# Fitting a nanobody to YALI0C09592p

The surface this nanobody covers on YALI0C09592p, a protein from Yarrowia lipolytica, is a patch of helices and loops where charged side chains lie beside proline and aromatic rings. All structures and changes in binding described here come from computer prediction, and none was measured experimentally.

Target sequence: MKFSLITTTLVLLTVGSALPAPADNAPYACHKTCGEMILDSRKCASGNSWNRDCLCDPGTPFFDALDPCLQCGAALWNDYGSYLEPPLAFCGFPTKPY

Starting nanobody: QVQLVESGGGLVQAGGSLRLSCAASGFTVSDNVMWWYRQAPGKEREWVAAIEKSGGRTWYADSVKGRFTISRDNAKNTVYLQMNSLKPEDTAVYYCNVFITDGGGTGTDYWGQGTQVTVSA

This is the structural model for those sequences.
């Protein structure tokens, strides 16, 4: 089951139902994880490309963010995708959210 | 000179198993992260599995977790990919890969020629 609006909807049971964030429906943690993933890719920049073992190797920050970001990033891909797709493609990783 | 030679591919029905081998020469597999990638017709090459240096920790693409196992035999300088519960979407050419630094802050990716895996429905 996808998130249930409702468990906290009790939230919505409050008059002050939280309004969705303007840009997307992804949780704050997803914005943080995917945003940090972008910054981590930049730390591995080398010329017009990346250092392969800095970016792609298991245990690197970029690699470790792969599943956490792609599992939730669909709603934020309009903002994040252009920054993540190139380094993802460089590693041969999925370039779109799951 | 660095070489990687894959073998063990073939035709198998869905639900079946295959074991791929990657015989390496010119470097020591246990000194490097070793990778399997695959490329299906009309698709981009995609990562499948990786095994760390020496320590033997392993990682898998989400699409193959629980079905595929990467391993290595250091005495034979060979990496394996055990593929179980195969699905038609696993049909691809499978490549073994290593990235080796040249000591100047860069490095070279080495690829085998690949081995075809075909999974029929």

Residues are numbered sequentially along each chain, not by an antibody scheme. Every edit is to the binder, and each variant is compared with its parent, the best design so far.

## CDR3 and the surface around target R52

Q: Binder G105, in CDR3, grazes target N51. What does G105->Q do?

A: The modelled interaction gets much weaker, and no reliable binding pose emerges. The loop may need glycine's small size or its unusual backbone freedom.

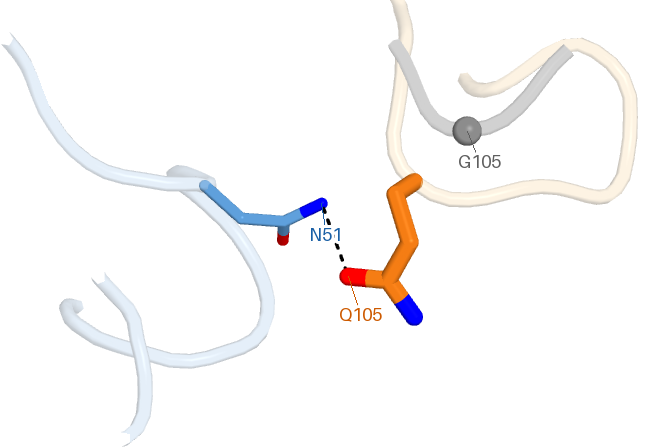
G105->Q beside target N51, with the old side chain in gray, the new one in orange and target residues in blue. Here and below, any dashes link polar atoms that lie close in one sampled model; only those that persist from model to model count as bonds in the text.

Q: Binder D109, also in CDR3, forms a salt bridge with target R52. How does D109->F fare?

A: It is expected to hurt badly, and the binder cannot be placed with confidence. Phenylalanine has no charge to pair with arginine, so the missing salt bridge is a likely cause.

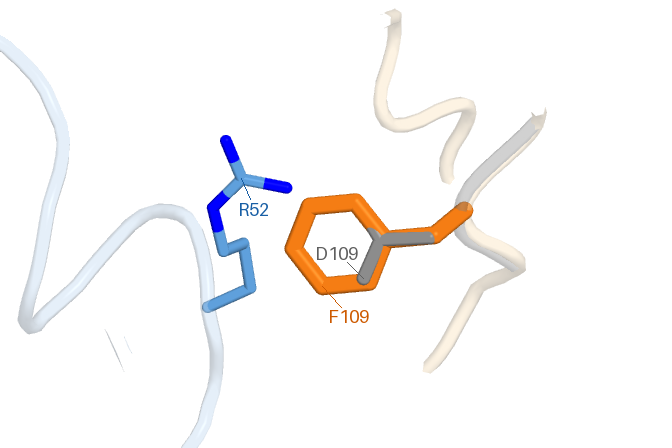
D109->F near target R52, with the variant laid onto the parent's pose.

Q: In CDR3, T101 lightly touches target D53. What follows from T101->W?

A: The modelled interaction weakens sharply, leaving the pose uncertain. A rigid, uncharged ring system may be a poor neighbour for this aspartate.

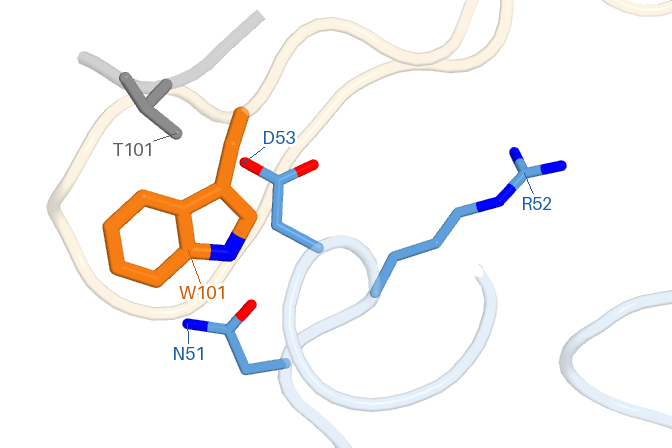
T101->W with target N51, R52 and D53.

Q: W35 in CDR1 lies against target C56, D57, P58 and F93, and A50 in CDR2 brushes P58. In CDR3, F99 rests on target R52 and D53, while D109 pairs with R52. What about W35->A/A50->F/F99->Y/D109->E?

A: Together they are expected to hurt greatly, and no dependable pose remains. Losing tryptophan's broad face is a plausible cause, but no single edit can be blamed.

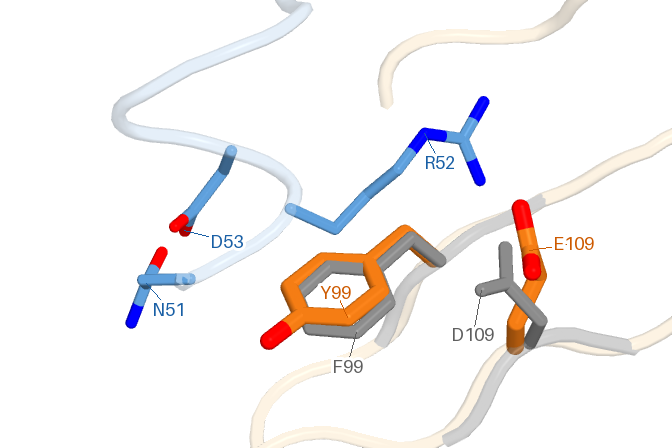
F99->Y/D109->E laid onto the parent's pose, near target N51, R52 and D53.

Q: Does F99->M alone, replacing the ring that covers target R52 and D53, change anything?

A: The modelled interaction becomes far weaker, with no clear placement of the binder. Methionine is hydrophobic too, which suggests that the flat shape of the ring matters.

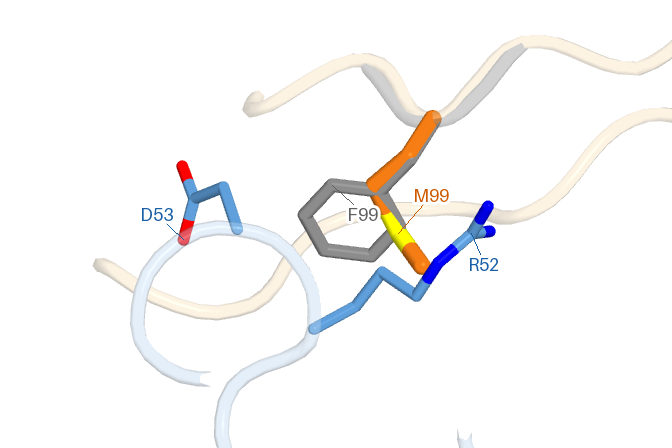
F99->M laid onto the parent's pose, beside target R52 and D53.

Q: In CDR3, N97 hydrogen-bonds to target R52, D109 pairs with the same arginine, and G105 skims target N51. Binder W35 covers the patch around target P58. What comes of W35->V/N97->G/G105->S/D109->N?

A: The result is a much weaker modelled interaction and an unresolved pose. Stripping polar partners from R52 while shrinking the tryptophan could explain it, though the effects cannot be separated.

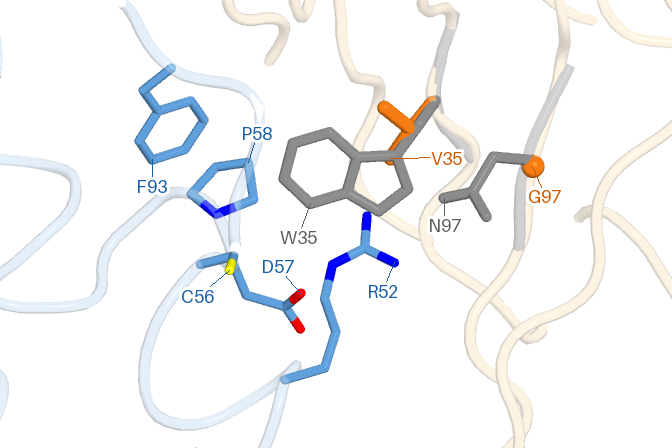
W35->V/N97->G laid onto the parent's pose, with target R52, C56, D57, P58 and F93.

## The CDR loops in and around the site

Q: Binder D31 and N32 in CDR1, S54 in CDR2 and I100 in CDR3 make no lasting contact with the target. What does D31->N/N32->Y/S54->D/I100->L do?

A: The modelled interaction gets stronger, and this variant becomes the parent. The new residues make no lasting contact either, so contacts do not explain the gain, and no one edit can take the credit.

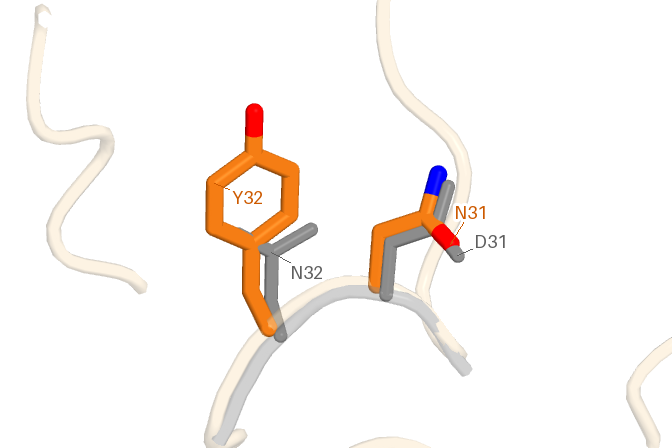
D31->N/N32->Y, with no target residue close enough to be drawn.

Q: Binder G105 still grazes target N51. How does G105->Q fare in this parent?

A: Again it is expected to hurt severely, with no trustworthy pose. Whatever disfavors glutamine here seems to survive the other loop edits.

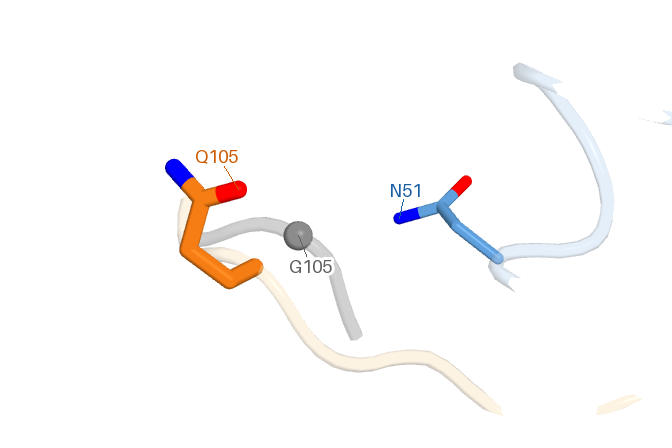
G105->Q laid onto the parent's pose, next to target N51.

Q: What happens when D109->Y replaces the binder's salt bridge partner for target R52?

A: The modelled interaction gets far weaker, and the pose is in doubt. Tyrosine adds a hydroxyl to the ring tried earlier, but that apparently cannot stand in for a compact, charged carboxylate.

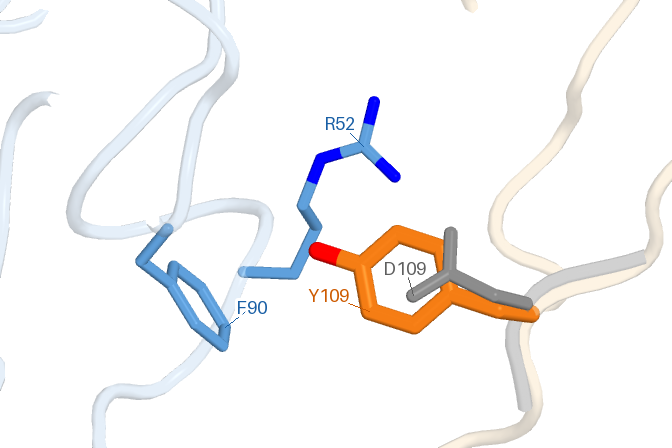
D109->Y laid onto the parent's pose, with target R52 and F90.

Q: G105->L puts a hydrophobic side chain where glycine just reaches target N51. What is the effect?

A: Leucine is expected to hurt a great deal, and the binder has no convincing placement. Since polar and nonpolar replacements both fare poorly, crowding or backbone strain is a likelier cause than polarity.

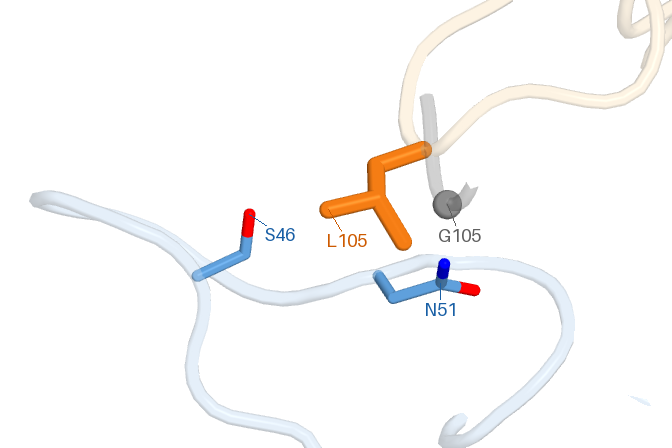
G105->L with target S46 and N51.

## The surface around target P58

Q: Binder W59, in CDR2, sits against target P58 and F63. What does W59->R bring?

A: It is expected to help, and it is carried forward. R59 keeps those contacts and adds a salt bridge to target D64, while binder E52 now meets P58. Arginine's long stem probably supplies the packing while its tip satisfies the acid.

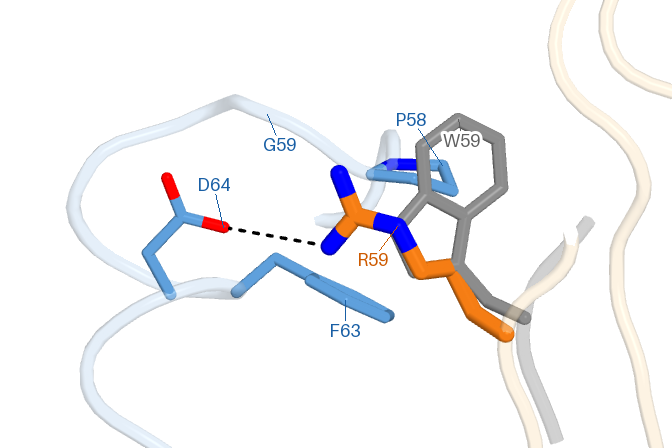
W59->R among target P58, G59, F63 and D64.

Q: V33 in CDR1 touches target P58. In CDR3, G103 brushes target D53, G105 brushes N51 and D53, and D109 pairs with R52. How does V33->A/G103->V/G105->I/D109->A turn out?

A: The modelled interaction is much weaker, without a reliable pose. Earlier single edits make positions 105 and 109 suspects, but the other edits may contribute.

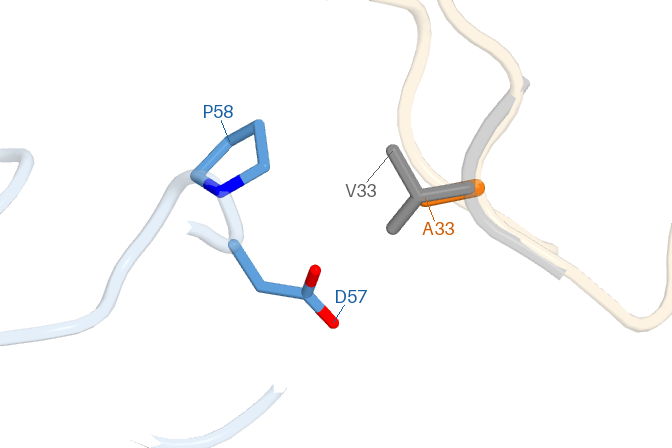
V33->A laid onto the parent's pose, beside target D57 and P58.

Q: Binder R59 lies along target P58 and F63 and pairs with D64. What about R59->V?

A: The modelled interaction gets weaker. Valine still touches P58 and F63, which points to the lost salt bridge as the cost.

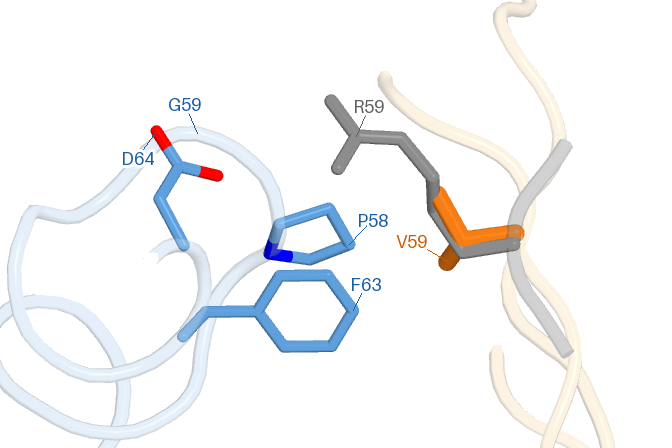
R59->V with target P58, G59, F63 and D64.

## The stretch from target R52 to D64

Q: In the current parent, binder T101 rests against target D53 and hydrogen-bonds to it. What does T101->R do?

A: The modelled interaction strengthens, making this the new parent. R101 forms a salt bridge with D53. Elsewhere, binder V33 gains contact with target D57, and binder D62 no longer sits near the like charge of target D67. Given tryptophan's result here, a large residue probably suits this spot when it is flexible and positive.

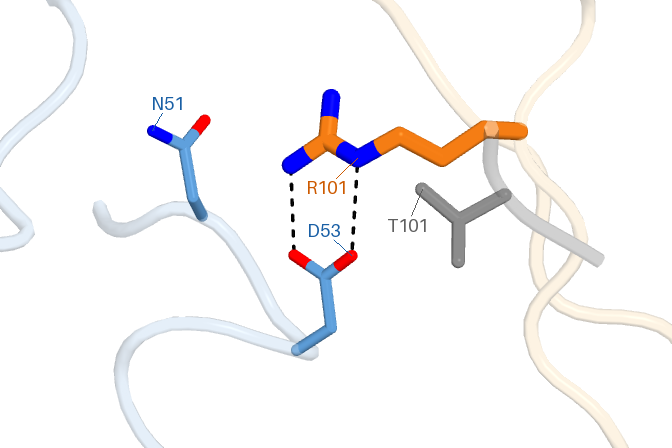
T101->R beside target N51 and D53.

Q: Binder F99 leans on target R52 and D53. What follows from F99->R?

A: It is expected to hurt substantially, although R99 still touches R52 and forms a salt bridge with D53. Binder V33 loses target D57, binder W35 loses target F93, and binder D62 is again near target D67. As methionine also suggested, the ring may help seat the whole interface.

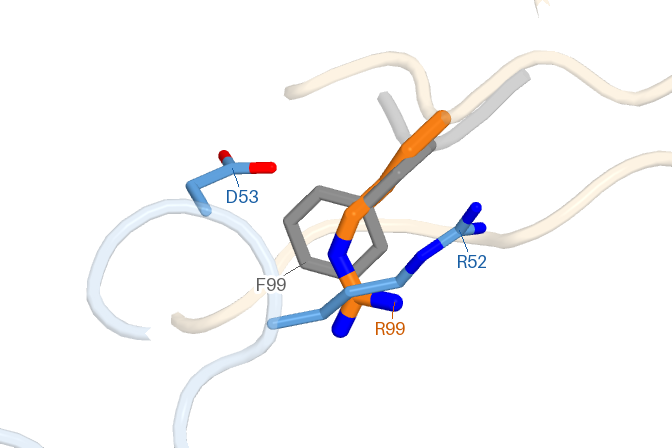
F99->R with target R52 and D53.

Q: R59->G removes the binder side chain that meets target P58, F63 and D64. How does it fare?

A: The modelled interaction weakens greatly, and the pose becomes uncertain. Glycine offers neither the charge nor the packing that valine kept, which may explain the larger loss.

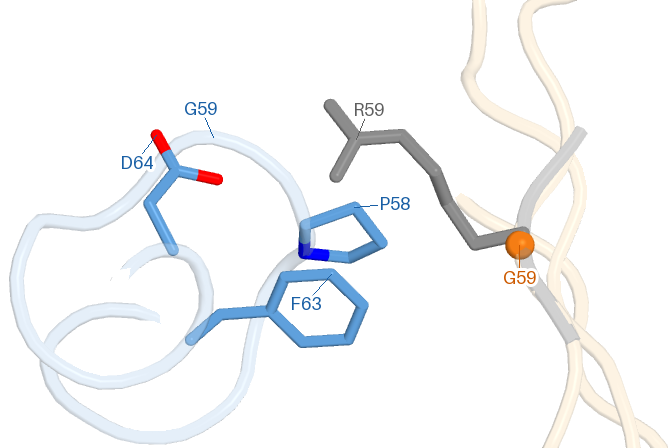
R59->G laid onto the parent's pose, near target P58, G59, F63 and D64.

Q: Binder R59 meets target P58, F63 and D64, while binder N97, F99 and D109 surround target R52. What does R59->A/N97->P/F99->M/D109->E do?

A: The combination is expected to hurt heavily. The binder takes a different pose, with A59 on target H31, M99 on target I38, R42 and Y83, and E109 on target L39. M99 also has a backbone hydrogen bond with Y83, and P97 has no steady partner. Disturbing several anchors together probably costs the binder its original site.

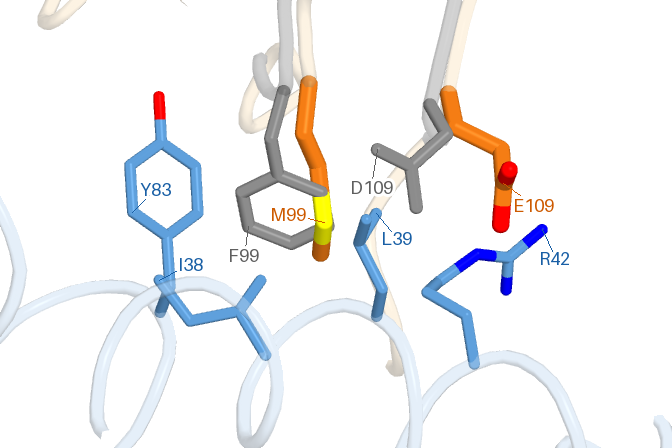
F99->M/D109->E with target I38, L39, R42 and Y83, with the parent laid onto the new pose.

Q: Binder V33 nestles against target D57 and P58. What is the effect of V33->T?

A: The modelled interaction gets weaker. Threonine keeps P58 but loses D57. The two side chains are similar in shape, so trading a methyl for a hydroxyl likely gives poorer packing.

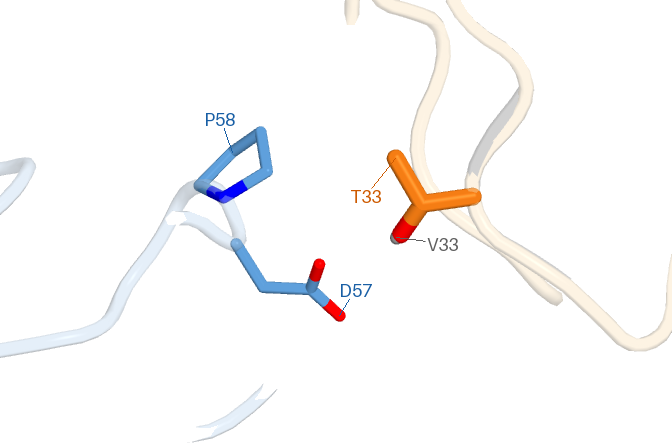
V33->T beside target D57 and P58.

## The whole interface

The best design carries D31->N/N32->Y/S54->D/W59->R/I100->L/T101->R, and its modelled interaction is far stronger than that of the starting nanobody.

Final sequence: QVQLVESGGGLVQAGGSLRLSCAASGFTVSNYVMWWYRQAPGKEREWVAAIEKDGGRTRYADSVKGRFTISRDNAKNTVYLQMNSLKPEDTAVYYCNVFLRDGGGTGTDYWGQGTQVTVSA

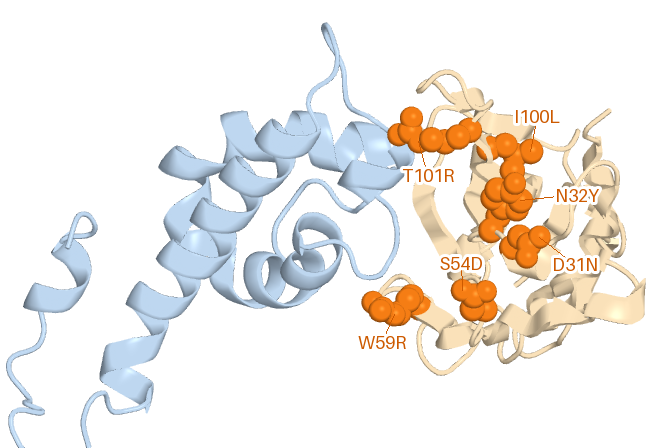
The final complex, with the target in pale blue, the binder in pale orange and side chains that differ from the start as orange spheres.

The predictions favor a binder that surrounds target R52 with an aspartate at 109, a phenylalanine at 99 and hydrogen bonds from Y37 and N97. They also favor arginines at binder positions 59 and 101, paired with target D64 and D53 respectively. Nonpolar packing comes from binder V33 and W35 around target P58, and from binder W47 on target F63 and F93. The framework contacts, including the salt bridge from binder K65 to target D67, were never tested by an edit.

The predictions argue against putting a bulky residue in place of binder G105, a ring at 109, a tryptophan at 101, a short side chain at 59 or a polar threonine at 33. They also disfavor giving up the ring of F99, even in exchange for a new salt bridge.